Tuning a nanobody against a YgdI/YgdR family lipoprotein

The target is a small YgdI/YgdR family lipoprotein from Periweissella, and the binder is a nanobody. The surface it covers is mostly greasy: the edge of a strand, the loop after it, and a short helix rich in aliphatic side chains. At the rim sits an acidic patch, the main charged feature here. Both the structures and the binding outcomes below come from computation; none of them has been measured at the bench.

Target sequence: MLKKLLLIPLAATSGLLLAGCGSSTLDGSYKGHLNLIGTRSTETLEFNGHHVTALQNGAKTGETGTYVLNGKQVKLNIDNAHMTFNVTNHGNDLVVTDADGIKALAHGTPYLKIAGQ
Starting nanobody sequence: QVQLVESGGGLVQPGGSLRLSCAASGFISSIDGMAWFRQAPGKEREGVSWLNIGTGKTTYVDSVKDRFTISRHNANNTVYLQMNMLKPEDTAIYYCAALKARYEDGGFDITAYWGQGTQVTVSS

Co-folded model of the target and the binder:
Amino acid sequence: MLKKLLLIPLAATSGLLLAGCGSSTLDGSYKGHLNLIGTRSTETLEFNGHHVTALQNGAKTGETGTYVLNGKQVKLNIDNAHMTFNVTNHGNDLVVTDADGIKALAHGTPYLKIAGQ
Amino acid sequence: QVQLVESGGGLVQPGGSLRLSCAASGFISSIDGMAWFRQAPGKEREGVSWLNIGTGKTTYVDSVKDRFTISRHNANNTVYLQMNMLKPEDTAIYYCAALKARYEDGGFDITAYWGQGTQVTVSS
Repeated sequence: MLKKLLLIPLAATSGLLLAGCGSSTLDGSYKGHLNLIGTRSTETLEFNGHHVTALQNGAKTGETGTYVLNGKQVKLNIDNAHMTFNVTNHGNDLVVTDADGIKALAHGTPYLKIAGQ
Repeated sequence: QVQLVESGGGLVQPGGSLRLSCAASGFISSIDGMAWFRQAPGKEREGVSWLNIGTGKTTYVDSVKDRFTISRHNANNTVYLQMNMLKPEDTAIYYCAALKARYEDGGFDITAYWGQGTQVTVSS
């Protein structure tokens, strides 16, 4: 395509877009595979703005949660369940570093970003 | 193979204390965590407390936080649950679990080995 970015060398809109990028957020979805005492599931974490939603096997499992991104550390809370991750692999991996309950044993487990998201 | 034997259950008045013990034997060095679960009449088995053997970190459900303490004694391969300020809603069969974690094919797998359980009854 030759859609010259005709507006770019220019536009005050370009400057406004740069000024609008002040918040640290994640975008897209990350997938992990879990077998917790015989219960197999695929857990997807969908990040949109400052909110995160958990899906198990493609179905939303509860309320939309919140998260905080501080440097490379993500701390999330969904239905009073807390998890902490390190963001690695250029933003493509969320690696579990802490969690409530049985998932505390999941240290080192990667949730992998879904392609195109 | 891991074998687990719970003890220390019994009848206690509200506000009382009990200490549950879980003696573990077998291939204990291959276990990644220890946990206590409970099952009240007519309810599903639920987790109560977890101990990560590698890090020493402990975790509790909110309903028992600050009342229950999970601990481990390496010399005896024994895990304890100290239960203080007991309430009637703590009445249940308490199960010790040894937890083994594995990572395969990009996934996380936890297998549990269960004891037979010990009854705790909190009643006037």

Numbering runs sequentially along each chain. In the starting model, CDR3 does most of the work. The nanobody's Phe108 and Ile110 pair backbone to backbone with the target strand at His33, Asn35 and Ile37, and their side chains reach Leu36 and Leu105. Leu99 lies on the helix at Ile102 and Leu105. In CDR2, Trp50 covers Gly101 and Ile102, while Thr59 touches Asp100. Framework residues Phe37 and Trp114, with Ala112 of CDR3, meet Ile37. This design is the first template.

The first mutant carries Asn52 to Lys in CDR2 and Tyr103 to Leu in CDR3. On predicted binding, the advantage goes to the mutant, which becomes the template. Asn52 only touches the target's Leu105; Lys52 keeps that contact and adds a hydrogen bond to the backbone of Ala104. Tyr103 gives up hydrogen bonds to the backbone of Leu105 and His107, and Leu103 rests on Gly108 and Thr109 instead. The longer, charged lysine probably helps by reaching a polar partner, though the two substitutions are not separated.

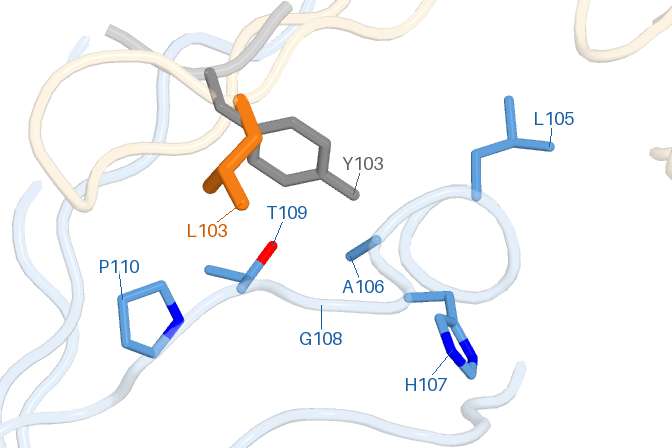
Tyr103 to Leu, with the old side chain in gray, the new one in orange and target residues including Gly108 and Thr109 in blue. Each close-up shows one of several predicted models, with close polar atoms joined by dashes; the description keeps to bonds found in a majority of the models.

The next mutant combines Lys52 to Asn, Leu103 to Phe and Gly106 to Ala, the last two in CDR3. Its predicted grip on the target loosens, so the template stays. Asn52 retains Leu105 but loses the hydrogen bond to Ala104. Phe103 moves to Ala106 and His107, and Ala106 of the nanobody gains a backbone pairing with His33. The lost lysine bond may outweigh that gain, but the three changes cannot be told apart.

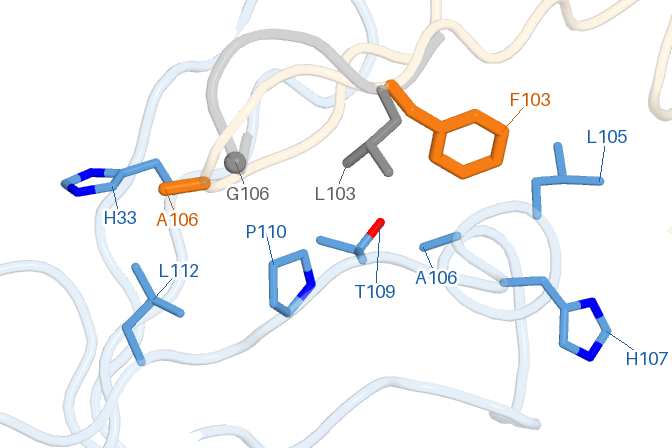
Leu103 to Phe and Gly106 to Ala, near target residues His33, Ala106 and His107.

Three neighbors in CDR3 change together in the following mutant: Phe108 to Trp, Asp109 to Glu and Ile110 to Asp. Its affinity is estimated to be far lower than the template's, and the template is kept. The modelled nanobody also sits differently. Trp108 now lies against His33, Leu34, Arg40 and Ser41, Glu109 has only a marginal contact with Asn35, and Asp110 bonds to Asn35 where Ile110 had covered Leu36, Ile102 and Leu105. Putting a charged side chain in place of a greasy one is a likely contributor.

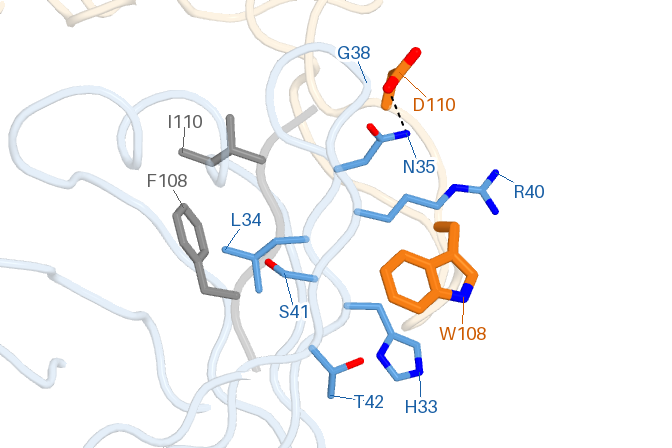
Phe108 to Trp and Ile110 to Asp, with the old binder laid onto the new pose, near target residues His33, Asn35 and Arg40.

Leu99 to Val and Ile110 to Leu come next, both in CDR3. Together they are expected to weaken binding, and the template does not change. Val99 keeps Leu105 but no longer touches Ile102, whereas Leu110 reproduces every listed contact of Ile110. Gly106 even gains a backbone pairing with His33. Valine's smaller side chain may fill the helix contact less well, though Leu110 could also play a part.

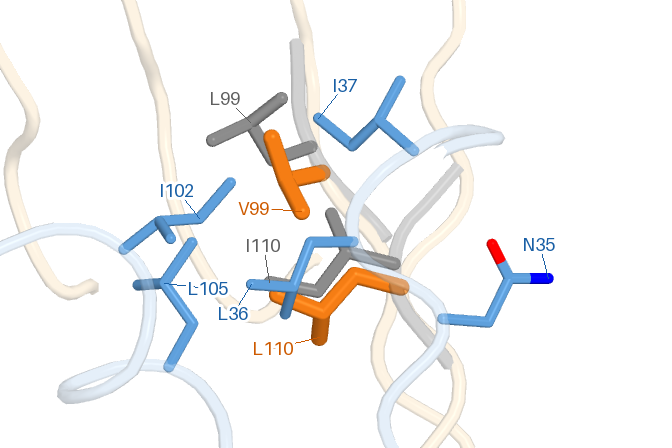
Leu99 to Val and Ile110 to Leu, near target residues Leu36, Ile102 and Leu105.

Another mutant joins Lys52 to Tyr, Leu103 to Phe and Ala112 to Ile. On predicted binding, the advantage lies heavily with the template, which remains in place. The model settles on no trustworthy arrangement, so there are no new contacts to read. What is at stake is Lys52's bond to Ala104, Leu103's contact with Gly108 and Thr109, and the small Ala112 against Ile37. The result cannot be assigned to any one of the three.

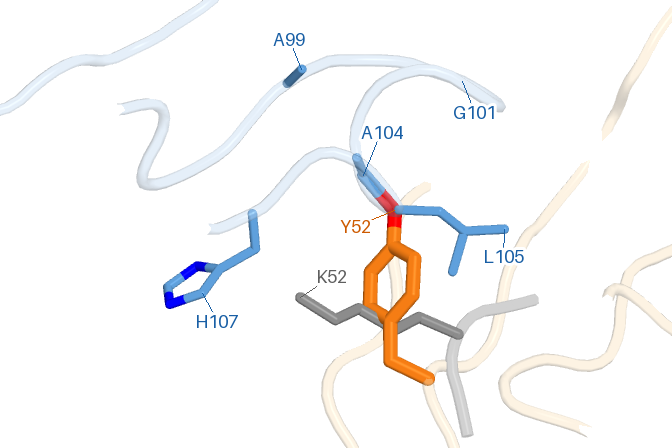
Lys52 to Tyr, near target residues Ala104 and Leu105.

The next mutant pairs Gly33 to Tyr in CDR1 with Phe108 to Trp and Ile110 to Leu in CDR3. Its predicted grip loosens severely, and the template stands. Again the modelled placement is too uncertain to interpret. In the template, Gly33 only grazes Leu105, while Phe108 and Ile110 form the strand pairing. Two of the changes add bulky aromatic rings, which may crowd a close-fitting surface.

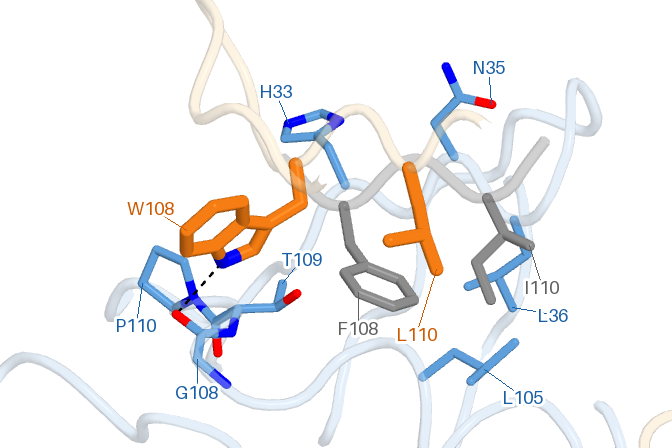
Phe108 to Trp and Ile110 to Leu, near target residues His33, Asn35 and Leu105.

Asp109 to Glu is tried alone. The mutant's affinity is estimated to be close to the template's, and the template is retained. Asp109 both touches Asn35 and hydrogen-bonds to it; Glu109 keeps the touch and loses the bond. That hydrogen bond therefore seems to contribute little to the prediction.

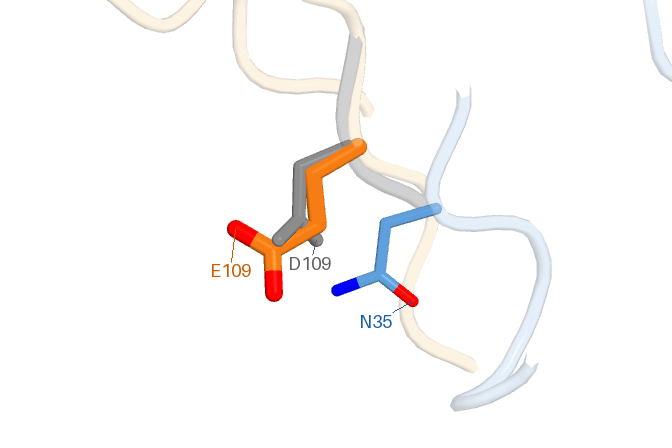
Asp109 to Glu, beside target residue Asn35.

Gly33 to Pro in CDR1 and Lys57 to Met in CDR2 are tested together. They are expected to weaken binding greatly, and the template carries on. No reliable pose emerges. Lys57 matters in the template because it forms a salt bridge with Asp98 and a hydrogen bond to the backbone of Ala99. Methionine has no charge to offer Asp98, a plausible cause of the loss, although Pro33 may share the blame.

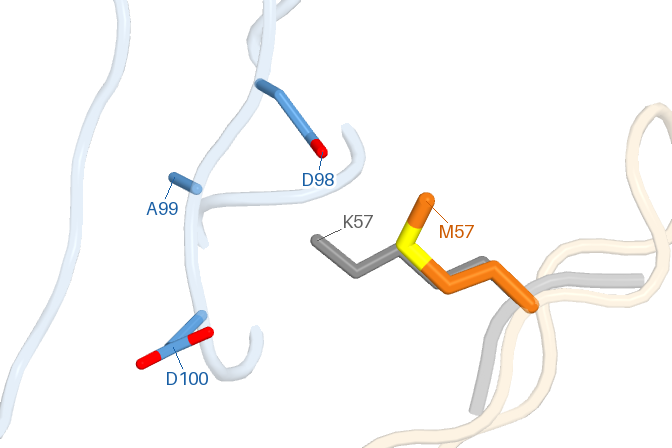
Lys57 to Met, with the mutant laid onto the earlier design's pose, near target residues Asp98, Ala99 and Asp100.

The following mutant has Gly54 to Asp in CDR2, with Gly107 to Thr and Asp109 to Thr in CDR3. On predicted binding, the advantage goes to the mutant, now the new template. Thr107 covers His33 and Leu34, where Gly107 has only a slight contact. Thr109 stays against Asn35 without the hydrogen bond. Residue 54 has no steady target contact before or after. Elsewhere, Asp62 bonds to Asn80 and Leu103 reaches Pro110, while Lys52 loses its bond to Ala104. The added side chain at 107 may help, but the trio is not resolved.

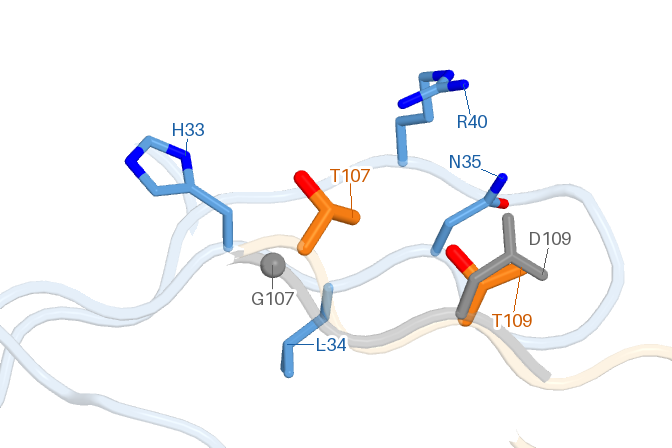
Gly107 to Thr and Asp109 to Thr, near target residues His33, Leu34 and Asn35.

Phe108 to Leu is the sole substitution in the next mutant. Its predicted grip on the target tightens, and it becomes the template. Leu108 preserves the backbone pairing with His33 and Asn35 and still touches Leu34, Ala106 and Thr109, but gives up Leu36 and Leu105. The contact list, being shorter, does not explain the gain; perhaps a smaller, non-aromatic side chain simply fits better.

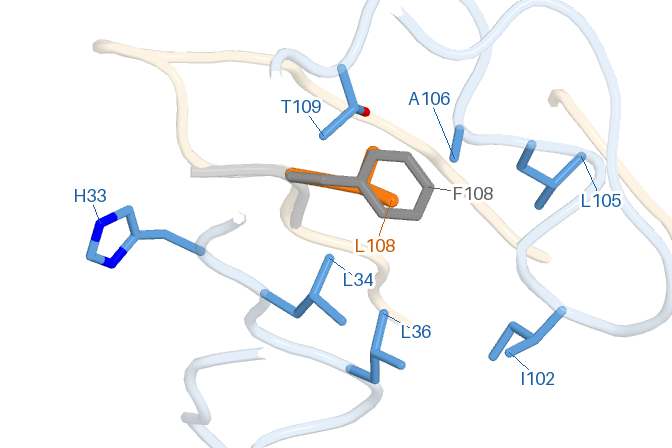
Phe108 to Leu, near target residues Leu34, Ala106 and Thr109.

Gly106 to Tyr and Ile110 to Phe, both in CDR3, make up another mutant. Its affinity is estimated to be far lower than the template's, so nothing is carried forward. The model gives no dependable placement. Gly106 lies lightly near His33, Thr109 and Pro110, and Ile110 sits among Leu36, Ile102 and Leu105. Both changes introduce large rings, which may not fit, but neither is tested alone.

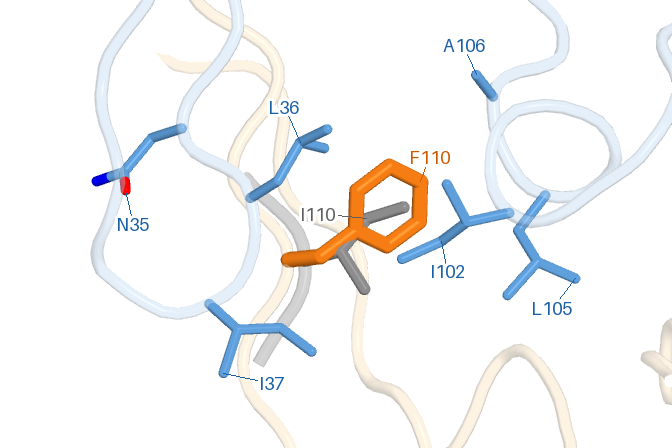
Ile110 to Phe, near target residues Leu36, Ile102 and Leu105.

Leu99 to Phe is examined by itself. It is expected to weaken binding greatly, and the template holds. Phe99 actually touches more of the target, adding Ile37 and Ile102 to Leu105, and Lys52 gains a contact with Ala104. Yet the nanobody's Phe37, Trp50 and Thr59 lose contacts with Ile37, Ile102 and Asp100 respectively. The larger ring probably displaces its neighbors.

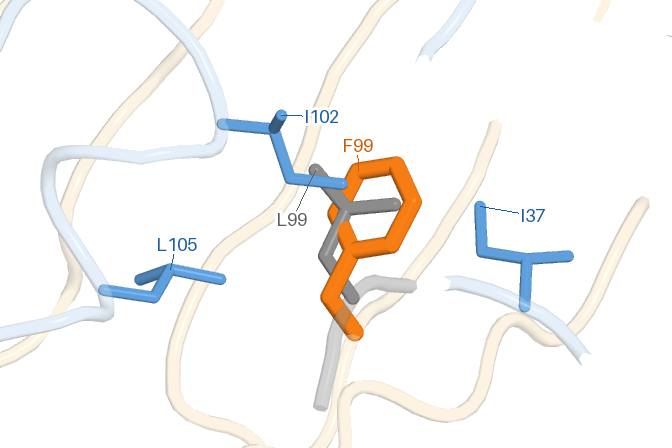
Leu99 to Phe, with the old binder laid onto the new pose, near target residues Ile37, Ile102 and Leu105.

Trp50 to Met in CDR2 is combined with Ala112 to Ile in CDR3. On predicted binding, the advantage is strongly the template's, and it stays. Met50 touches Gly101 and Leu105 but not Ile102, while Ile112 remains on Ile37. Ala101 and Leu103 of the nanobody pick up Leu105 and Gly108, but Phe37, Lys57 and Thr59 lose contacts with Ile37, Asp98 and Asp100. Losing the broad aromatic face of tryptophan may matter, as may the added bulk at 112.

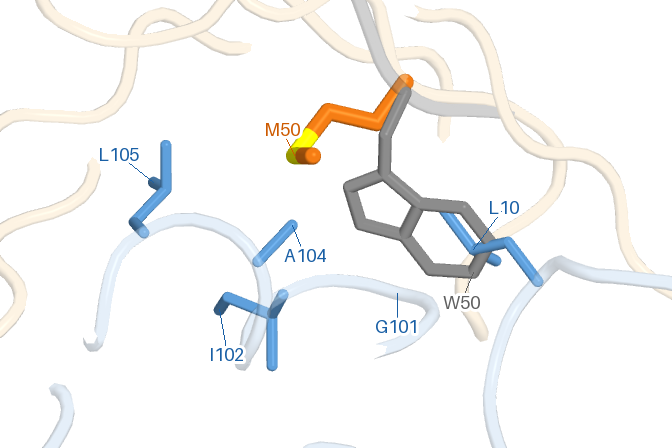
Trp50 to Met, with the old binder laid onto the new pose, near target residues Gly101, Ile102 and Leu105.

Next come Thr59 to Ile in CDR2 and Ile110 to Leu in CDR3. The mutant's predicted grip loosens severely, leaving the template unchanged. Thr59 touches Asp100 and hydrogen-bonds to the backbone of Gly101; Ile59 only touches Gly101. Leu110 matches the contacts of Ile110. Lys52 gains Ala104, while Trp50, Lys57 and Trp114 lose Gly101, Asp98 and Ile37. Isoleucine's side chain cannot hydrogen-bond, which may explain part of the drop.

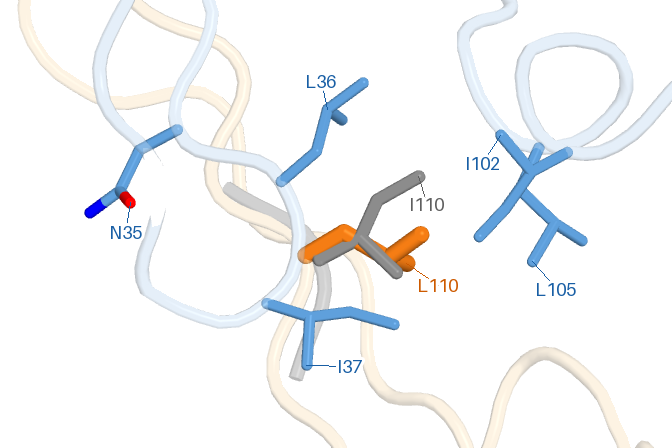
Ile110 to Leu, near target residues Asn35, Leu36 and Ile102.

Ala112 to Met stands alone in the next mutant. Its affinity is estimated to be far lower than the template's, which is kept. Met112 still touches Ile37, and Leu99 gains Ile102, but Phe37 and Trp114 both lose Ile37. The longer side chain probably crowds out these two framework neighbors.

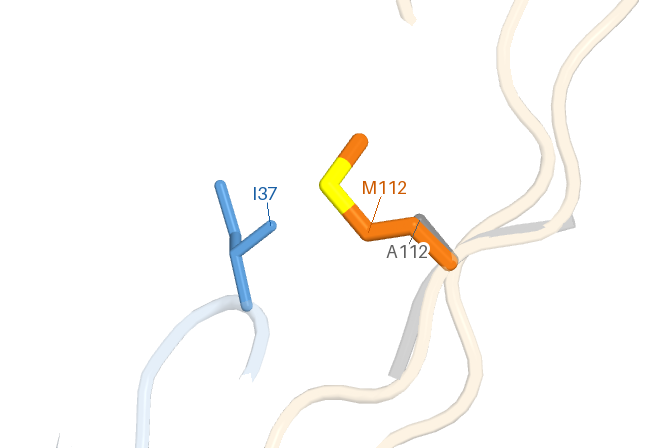
Ala112 to Met, beside target residue Ile37.

The best design overall is thus the template set by Phe108 to Leu, predicted to bind far better than the starting nanobody. It carries Lys52, Asp54, Leu103, Thr107, Leu108 and Thr109, and in its final model Lys52 again bonds to the backbone of Ala104.

Final nanobody sequence: QVQLVESGGGLVQPGGSLRLSCAASGFISSIDGMAWFRQAPGKEREGVSWLKIDTGKTTYVDSVKDRFTISRHNANNTVYLQMNMLKPEDTAIYYCAALKARLEDGTLTITAYWGQGTQVTVSS

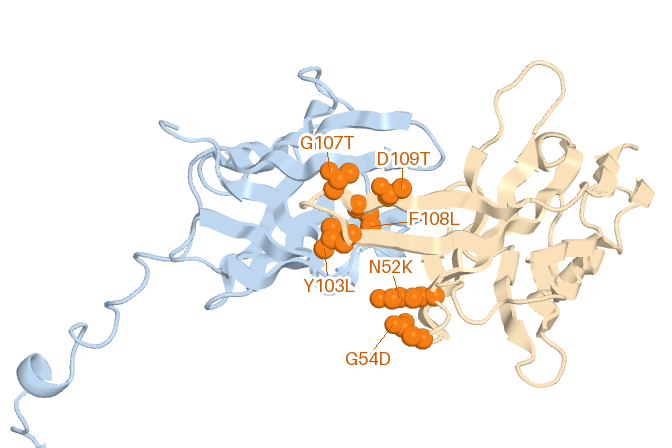
The whole final complex, target in pale blue and nanobody in pale orange, with side chains that differ from the start as orange spheres.

What this target wants from a binder, as far as the predictions go, is a compact greasy CDR3 framed by a few polar contacts. At 108, leucine is favored over phenylalanine, and both mutants with tryptophan there fare badly, though in company. Isoleucine is the safe choice at 110: aspartate, leucine and phenylalanine all appear in losing combinations, none tested alone. Leucine suits 99, where phenylalanine alone is strongly disfavored and valine appears in a weaker pair. Alanine suits 112, since methionine alone costs a great deal and isoleucine appears only in poor combinations. Near the acidic patch, the predictions favor keeping Lys57 opposite Asp98 and Thr59 beside Asp100 and Gly101, with Trp50 over Gly101 and Ile102, although changes at these three were tested only in pairs. Lys52, Leu103 and Thr107 belong to improved combinations, so their separate value is unproven. Position 109 looks tolerant: glutamate matches aspartate, and threonine is accepted in a better mutant. Above all, avoid extra bulk where the fit is close, and do not judge a substitution by its own contacts alone, because the predicted cost often coincides with contacts lost by its neighbors.